Biochemist: The target is a bacterial MORN repeat variant, or possibly one domain of it: MKALLFFSCYLMVATLVTSDGGNITNEKISLEGVWELQNQQMYEDGTVSEIMENENGYRQVKMYSKGKVMWTRNDPSDSNEWFGYGTYTIKNGMLEERLEYASGPMMKVVDTTQVFRFELVMEKKAYQQIQLDDDGNRFHGESYTRVE

The starting binder is a nanobody: QVQLQESGGGLVQAGGSLRLSCAASERTRRIRIYGWFRQGPGKEREFAAAISRGTPNTYYADSVKGRFTISRDNDKNTVYLQMNSLKPDDTAVYYCAAARFFGISYLINPDKYEYWGQGTQVTVSS

A model of the two together, with the target as the first chain:
Amino acid sequence: MKALLFFSCYLMVATLVTSDGGNITNEKISLEGVWELQNQQMYEDGTVSEIMENENGYRQVKMYSKGKVMWTRNDPSDSNEWFGYGTYTIKNGMLEERLEYASGPMMKVVDTTQVFRFELVMEKKAYQQIQLDDDGNRFHGESYTRVE
Amino acid sequence: QVQLQESGGGLVQAGGSLRLSCAASERTRRIRIYGWFRQGPGKEREFAAAISRGTPNTYYADSVKGRFTISRDNDKNTVYLQMNSLKPDDTAVYYCAAARFFGISYLINPDKYEYWGQGTQVTVSS
């Protein structure tokens, strides 16, 4: 069986031809769907320095559909409710999200003019969004696995 | 161990301005966020402002938006809070705080901050 080629979820363009005339598989890798937060990463000098696991029933789910994003959090240790809804785009390998509205606690600390930017690392059943620092180095990441 | 020291508090007339400083003793443990909290007489400690150490993002409580500005100088390990148009309700002890954890939803929660200063008093007279 010949090897197969894939492109990233940034709307990988399926190719009809490989460099050696081999077959390719046209699979789209896309944010479309439902994703659950698995853990978070703190970065130092370009490498992960600490992995922060979810604790005590903490869950966060993100949904992406047709340019829209929403997320909800369940945190039994927090009396505040946290959720957001808005739009997203992907430009040059960067995920950009803009809030249209969110839970009250969220709206008290952000406004709808902010654009949240992340380096996007995509696989078929997992993705990572990584905030970069002022120098373009990785700073903080969130890892998700696909629910649907 | 990071130690945080606030300065710049004092007595000011309503409508006036103050600038608070928070000096960190060293750059250790990969601090990701700095925050300012305040505690008025008989009140709980509440979030005022936060700034990411590594990105341009800043965050403000509704009660201070447009009047307070947070900034940082990473070379000096110092965070500033410029407070303009001060009101008597801004009277409080102001605390600087720092954390390794980063998350917008967590930045208002004082329990998520690992390091705290002793506080500096701000009193706004009418």

Where do they meet?

Structural biologist: Mostly on the target's strands and a helical stretch. CDR1 lies by target Met42 and Glu44, CDR2 by target Gln131 and Asp134, and CDR3 across target Met52, Arg73, Trp82, Met106 and Phe139. Numbering is sequential along each chain, not an antibody scheme. All structures and effects on binding here are computed, not measured.

Biochemist: What does p.Phe102Trp do in the binder's CDR3?

Structural biologist: Phe102 rests against target Gln131, Phe139 and His140. With tryptophan, predicted affinity rises sharply, and this variant becomes the working design. Trp102 stays against Phe139 and His140 and hydrogen-bonds to Gln131. The indole probably suits this partly polar patch by combining a broad aromatic face with a hydrogen-bond donor.

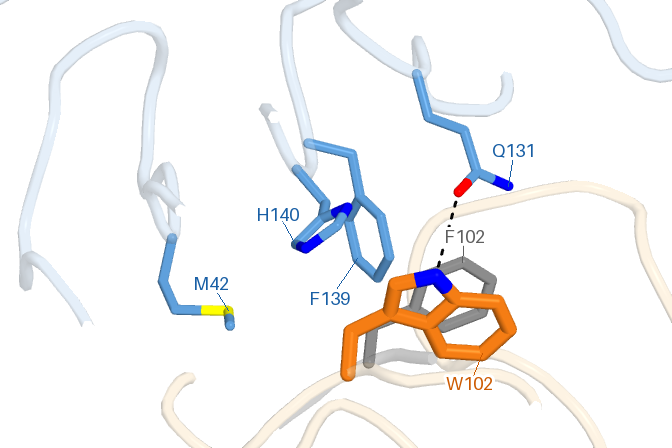
Binder p.Phe102Trp, with the old side chain gray, the new one orange, and target Met42, Gln131, Phe139 and His140 blue. Here and below, any dashes link polar atoms that lie close in one sampled model; only those that persist from model to model count as bonds in the text.

Biochemist: What about p.Arg29Lys with p.Tyr59Ile?

Structural biologist: Arg29 in CDR1 forms a salt bridge with target Asp45, and Tyr59 in CDR2 touches target Val109 and Val110. The modelled interaction gets stronger, so both substitutions are kept. Lys29 has no consistent partner here, Ile59 meets target Lys108 and Val109, and binder Asn57 and Thr58 gain hydrogen bonds. A compact residue at 59 may let CDR2 settle closer, but neither substitution is isolated.

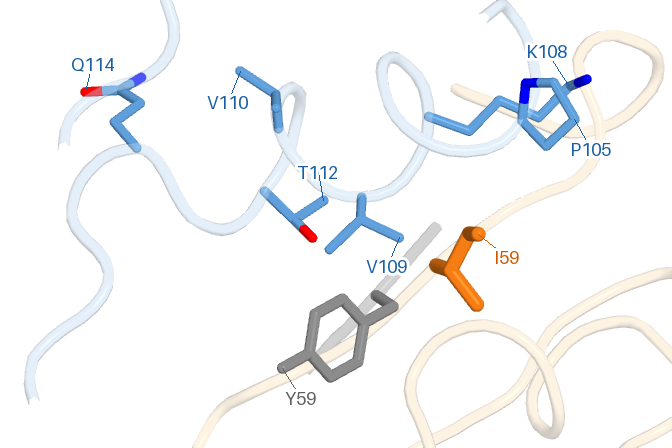
Binder p.Tyr59Ile beside target Lys108, Val109 and Val110.

Biochemist: And p.Ser105Gly?

Structural biologist: Ser105 in CDR3 hydrogen-bonds to target Arg73 and sits against target Trp82. The substitution is computed to be unfavorable and is dropped. Glycine only grazes those residues, so the missing hydroxyl is a likely cause.

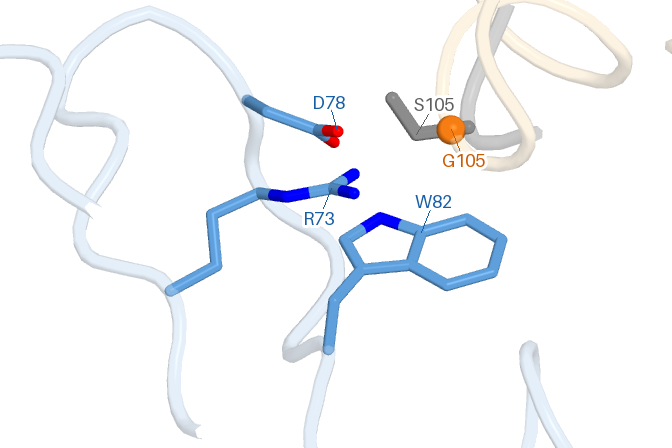
Binder p.Ser105Gly near target Arg73, Asp78 and Trp82.

Biochemist: How do p.Ser52Leu and p.Gly54Pro fare together in CDR2?

Structural biologist: Ser52 just brushes target Phe139, while Gly54 shares a backbone hydrogen bond with target Asp134. Predicted affinity falls steeply, and the working design stands. The binder shifts, Leu52 finds no lasting contact, and Pro54 lies on target Asp133 and Phe139. Binder residues 55, 57 and 58 lose contacts, suggesting that the loop is displaced.

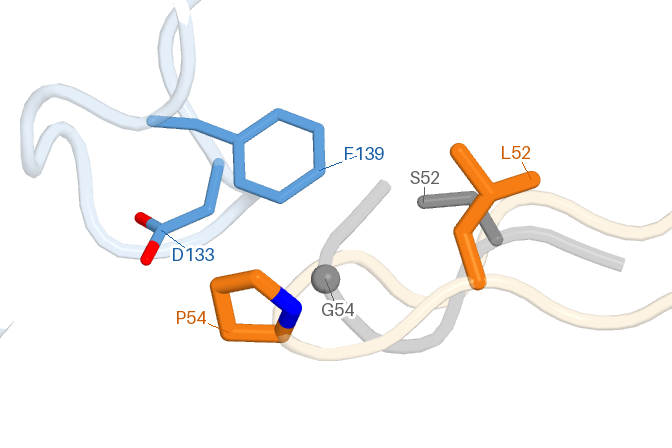
Binder p.Ser52Leu and p.Gly54Pro with target Asp133 and Phe139.

Biochemist: What happens with p.Ser105Trp?

Structural biologist: This replaces the serine that engages target Arg73 and Trp82. The modelled interaction gets weaker, so serine stays. Tryptophan touches both and reaches target Gln60 and Trp71, but the added surface apparently cannot make up for the lost hydrogen bond.

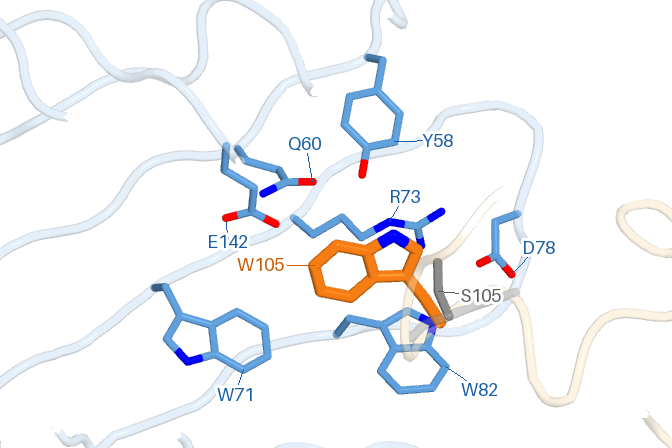
Binder p.Ser105Trp among target Gln60, Trp71, Arg73 and Trp82.

Biochemist: And p.Ser105Ala with p.Asn109Leu?

Structural biologist: Ser105 bonds to target Arg73, whereas Asn109, also in CDR3, hardly reaches target Asp78. The pair is computed to be strongly unfavorable and is discarded. Ala105 retains only target Trp82, and Leu109 skims target Asp78 and Asn80. Losing the hydroxyl and putting leucine by polar residues may both cost something, though the contacts don't explain so large a drop.

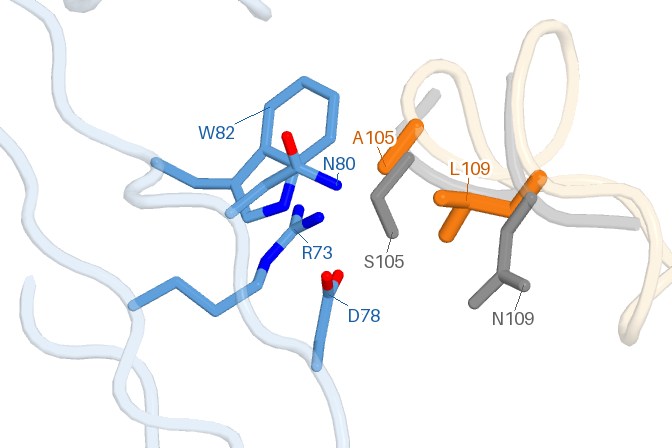
Binder p.Ser105Ala and p.Asn109Leu near target Arg73, Asp78, Asn80 and Trp82.

Biochemist: What does p.Gly54Pro do alone?

Structural biologist: It removes the glycine bonded to the backbone of target Asp134. Predicted affinity is about unchanged, and the working design keeps glycine. Proline, lacking an amide hydrogen, loses that bond but meets target Gln131 and Phe139, which may compensate. This implicates Leu52, alone or combined with proline, in the earlier loss.

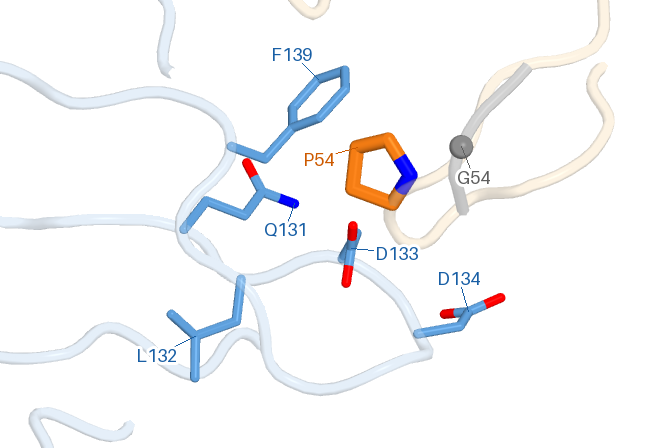
Binder p.Gly54Pro, with the old binder overlaid on the new pose, near target Gln131, Asp134 and Phe139.

Biochemist: How about p.Ile59Leu with p.Phe101Leu?

Structural biologist: Ile59 touches target Lys108 and Val109, and Phe101 in CDR3 covers target Met42, Glu50 and Met52. The modelled interaction holds roughly steady, and neither is adopted. Leu59 keeps both partners, while Leu101 keeps only Met52. A salt bridge from binder Arg100 to target Glu50 may offset the reduced packing.

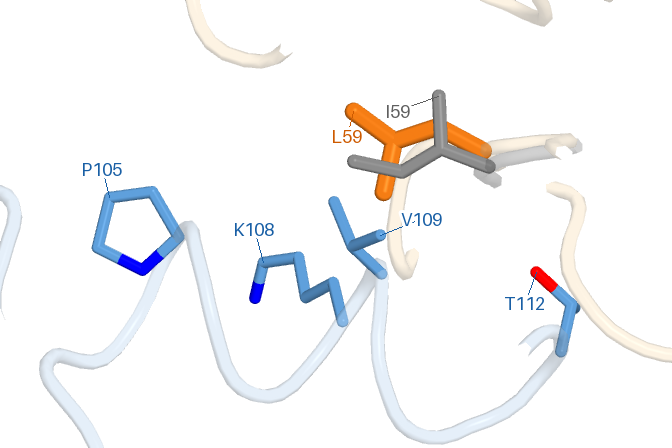
Binder p.Ile59Leu beside target Pro105, Lys108, Val109 and Thr112.

Biochemist: What comes of p.Trp102Thr with p.Ser105Phe?

Structural biologist: Trp102 lies against target Met42, Phe139 and His140 and bonds to Gln131, while Ser105 bonds to target Arg73. Predicted affinity falls, so the variant is set aside. Thr102 makes no stable contact, and Phe105 leans on target Trp71, Arg73 and Trp82 without a hydrogen bond. Either loss could contribute.

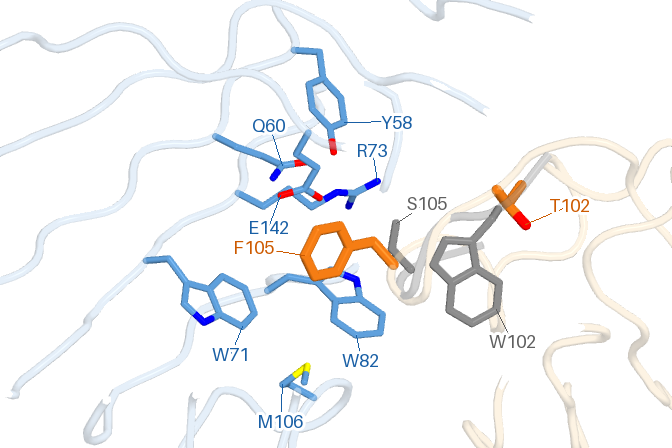
Binder p.Trp102Thr and p.Ser105Phe with target Trp71, Arg73 and Trp82.

Biochemist: And p.Trp102Thr by itself?

Structural biologist: Again the indole spanning target Met42, Gln131, Phe139 and His140 goes. That is computed to be unfavorable, and tryptophan remains. Threonine reaches only His140 and is presumably too short to cover the patch.

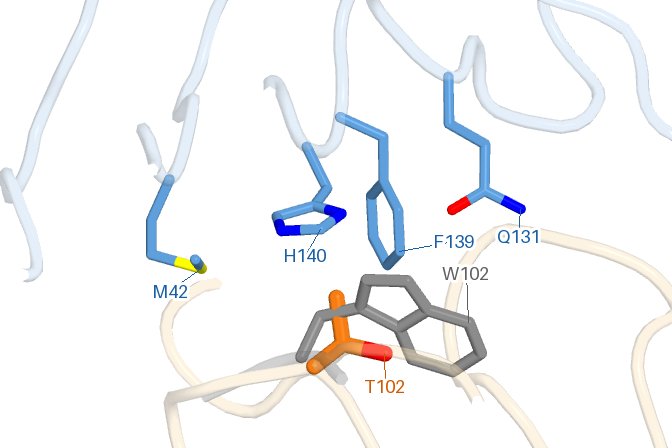
Binder p.Trp102Thr facing target Met42, Gln131, Phe139 and His140.

Biochemist: What about p.Ser105Arg with p.Ile108Gln?

Structural biologist: Ser105 engages target Arg73 and Trp82, and Ile108 in CDR3 rests on target Trp82 and Pro105. The modelled interaction weakens, and neither is kept. Arg105 gives up Arg73 for a hydrogen bond to target Tyr58 and a salt bridge with target Asp75. Gln108 bonds to the Pro105 backbone, but both it and binder Ile104 leave Trp82. The new polar contacts seem a poor exchange.

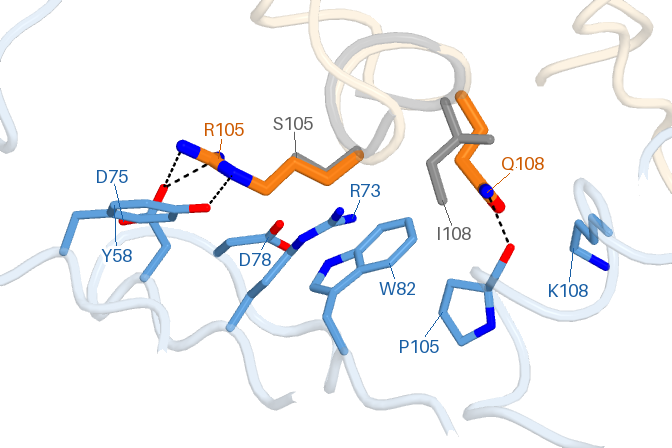
Binder p.Ser105Arg and p.Ile108Gln among target Tyr58, Arg73, Asp75, Trp82 and Pro105.

Biochemist: How does p.Phe101Leu fare with p.Ile104Arg?

Structural biologist: Phe101 covers target Met42, Glu50 and Met52, and Ile104 nestles among target Trp82, Met106 and Val109. Predicted affinity falls, leaving the working design as it is. Leu101 makes only glancing contact. Arg104 loses Trp82, reaches target Phe116 and bonds to target Gln131, which loses its bond to binder Trp102. Since Leu101 is tolerated in another pairing, the likelier problem is a charge in this hydrophobic patch.

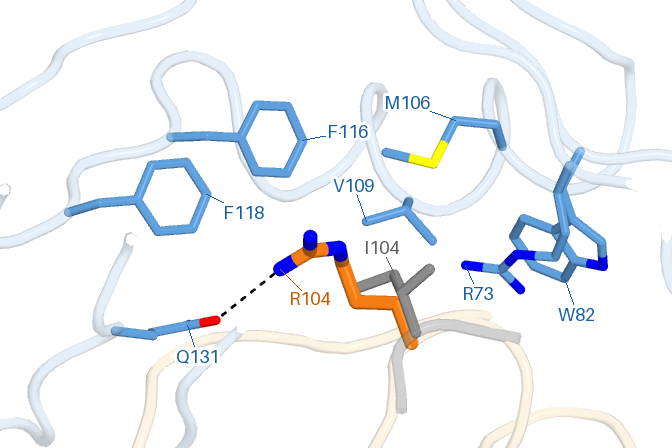
Binder p.Ile104Arg among target Trp82, Met106, Val109, Phe116 and Gln131.

Biochemist: And p.Phe101Met with p.Ile108Leu?

Structural biologist: Phe101 sits on target Met42, Glu50 and Met52, and Ile108 on target Trp82 and Pro105. The pair is computed to be about neutral and isn't carried forward. Both replacements keep those partners, suggesting that hydrophobic coverage matters more here than exact shape.

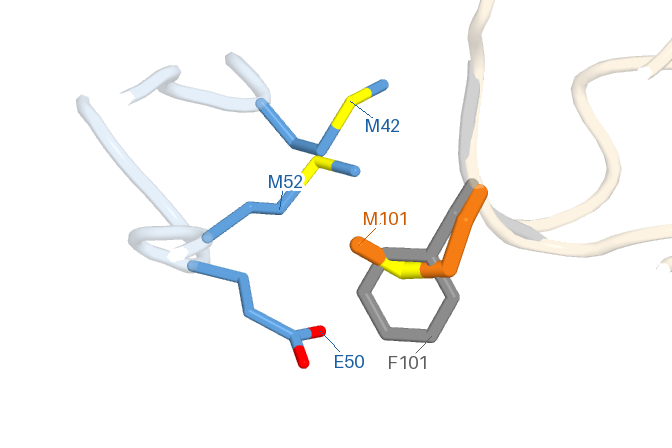
Binder p.Phe101Met beside target Met42, Glu50 and Met52.

Biochemist: What do p.Asn57Leu and p.Gly103Asn do?

Structural biologist: Asn57 in CDR2 hydrogen-bonds to target Thr113 and Gln131, while Gly103 in CDR3 has no regular partner. Predicted affinity rises, and both join the working design. Leu57 lies against target Val109 and Thr113, and Asn103 hydrogen-bonds to target Gln40, Tyr58 and Arg73. Leucine plausibly suits the helical surface while the amide satisfies nearby polar groups, but their contributions can't be separated.

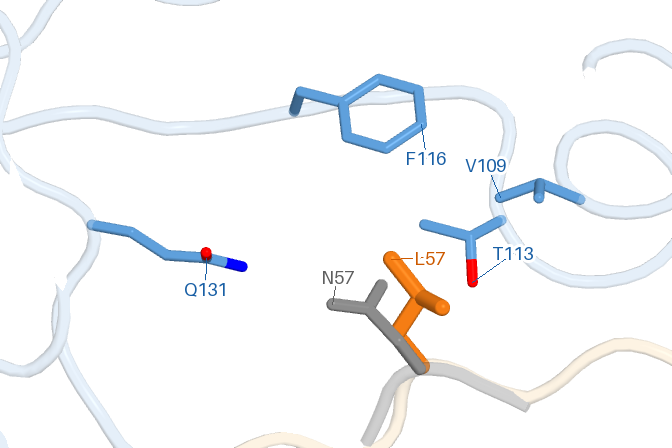
Binder p.Asn57Leu near target Val109, Thr113, Phe116 and Gln131.

Biochemist: What about p.Arg32Lys in CDR1?

Structural biologist: Arg32 lies along target Met42 and Phe139 and bonds to target Ser49 and the Tyr43 backbone. The modelled interaction scarcely changes, so arginine stays. Lysine preserves all but the Ser49 bond, and binder Asn103 loses its bond to target Gln40. Neither bond appears essential.

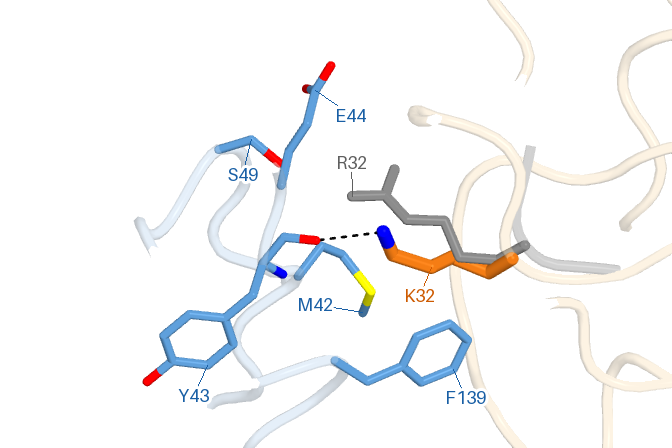
Binder p.Arg32Lys beside target Met42, Tyr43, Ser49 and Phe139.

Biochemist: And p.Leu57Asn with p.Ile59Tyr?

Structural biologist: These restore the starting residues where Leu57 touches target Val109 and Thr113, and Ile59 touches target Lys108 and Val109. The modelled interaction gets much weaker, and the variant is dropped. Asn57 merely brushes target Gln114, Tyr59 keeps only Val109, and binder Thr58 loses its hydrogen bonds to target Thr112. The aliphatic pair probably helps seat this stretch of CDR2.

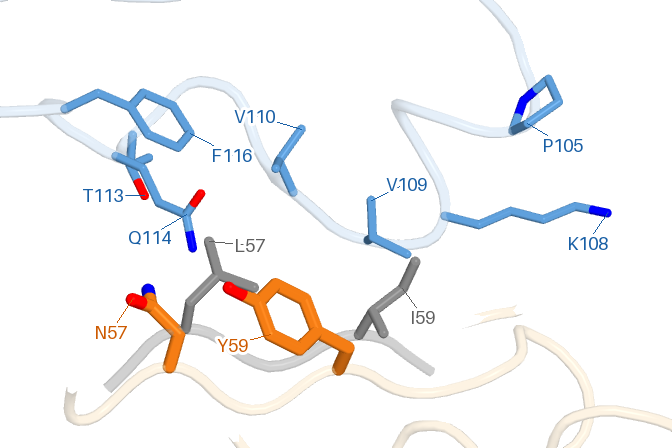
Binder p.Leu57Asn and p.Ile59Tyr with target Lys108, Val109, Thr113 and Gln114.

Biochemist: What happens with p.Lys29Val and p.Gly54Ala?

Structural biologist: In the working design, Lys29 now forms a salt bridge with target Asp45, and Gly54 bonds to the backbone of target Asp134. Predicted affinity stays about level, and neither is adopted. Val29 loses the bridge, while Ala54 keeps the backbone bond and adds contact with target Asp133 and Phe139. Either the bridge matters little or the effects cancel.

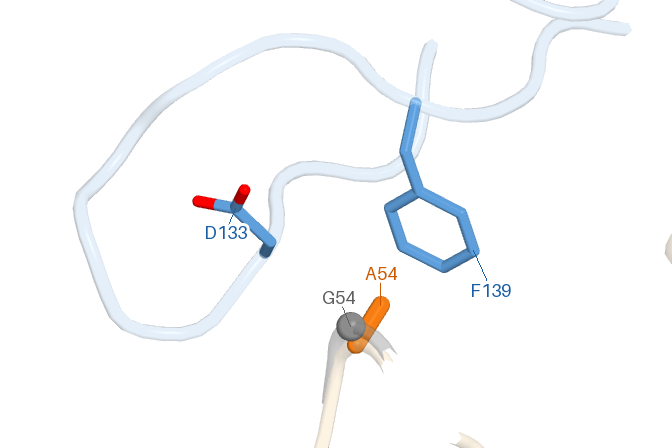
Binder p.Gly54Ala next to target Asp133 and Phe139.

Biochemist: Which design comes out best overall?

Structural biologist: The one carrying p.Arg29Lys, p.Asn57Leu, p.Tyr59Ile, p.Phe102Trp and p.Gly103Asn. Its modelled interaction is much stronger than the starting binder's, and its interface is predicted with confidence. Its sequence is: QVQLQESGGGLVQAGGSLRLSCAASERTKRIRIYGWFRQGPGKEREFAAAISRGTPLTIYADSVKGRFTISRDNDKNTVYLQMNSLKPDDTAVYYCAAARFWNISYLINPDKYEYWGQGTQVTVSS

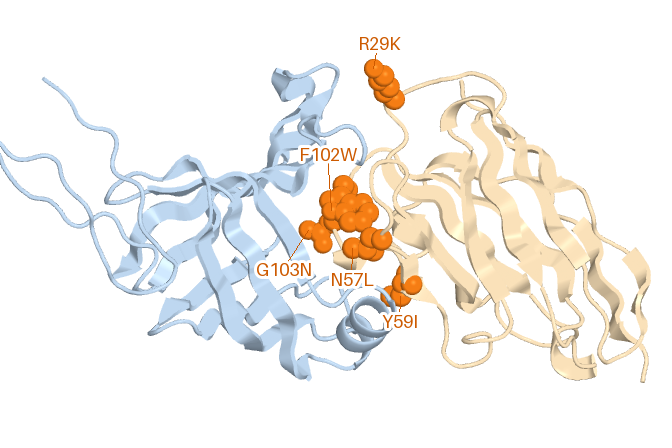
The whole final complex, with the target pale blue, the binder pale orange, and side chains that differ from the start as orange spheres.

Biochemist: So what does this target want from a binder?

Structural biologist: In CDR3, the predictions favor tryptophan at 102, against target Phe139 and His140 and bonded to Gln131, and serine at 105, bonded to target Arg73. Single substitutions support both. Paired substitutions suggest hydrophobic side chains at 101, by target Met52, and at 104 and 108, around target Trp82. They also favor aliphatic residues at 57 and 59 against target Val109, along with asparagine at 103 facing target Gln40, Tyr58 and Arg73.

Binder positions 29, 32 and 54 look more permissive. The predictions argue against shrinking 102 to threonine or replacing Ser105, and probably against a charge at 104 or a bulky residue at 52. They favor side chains matched to the local chemistry over ones that simply touch more of the target.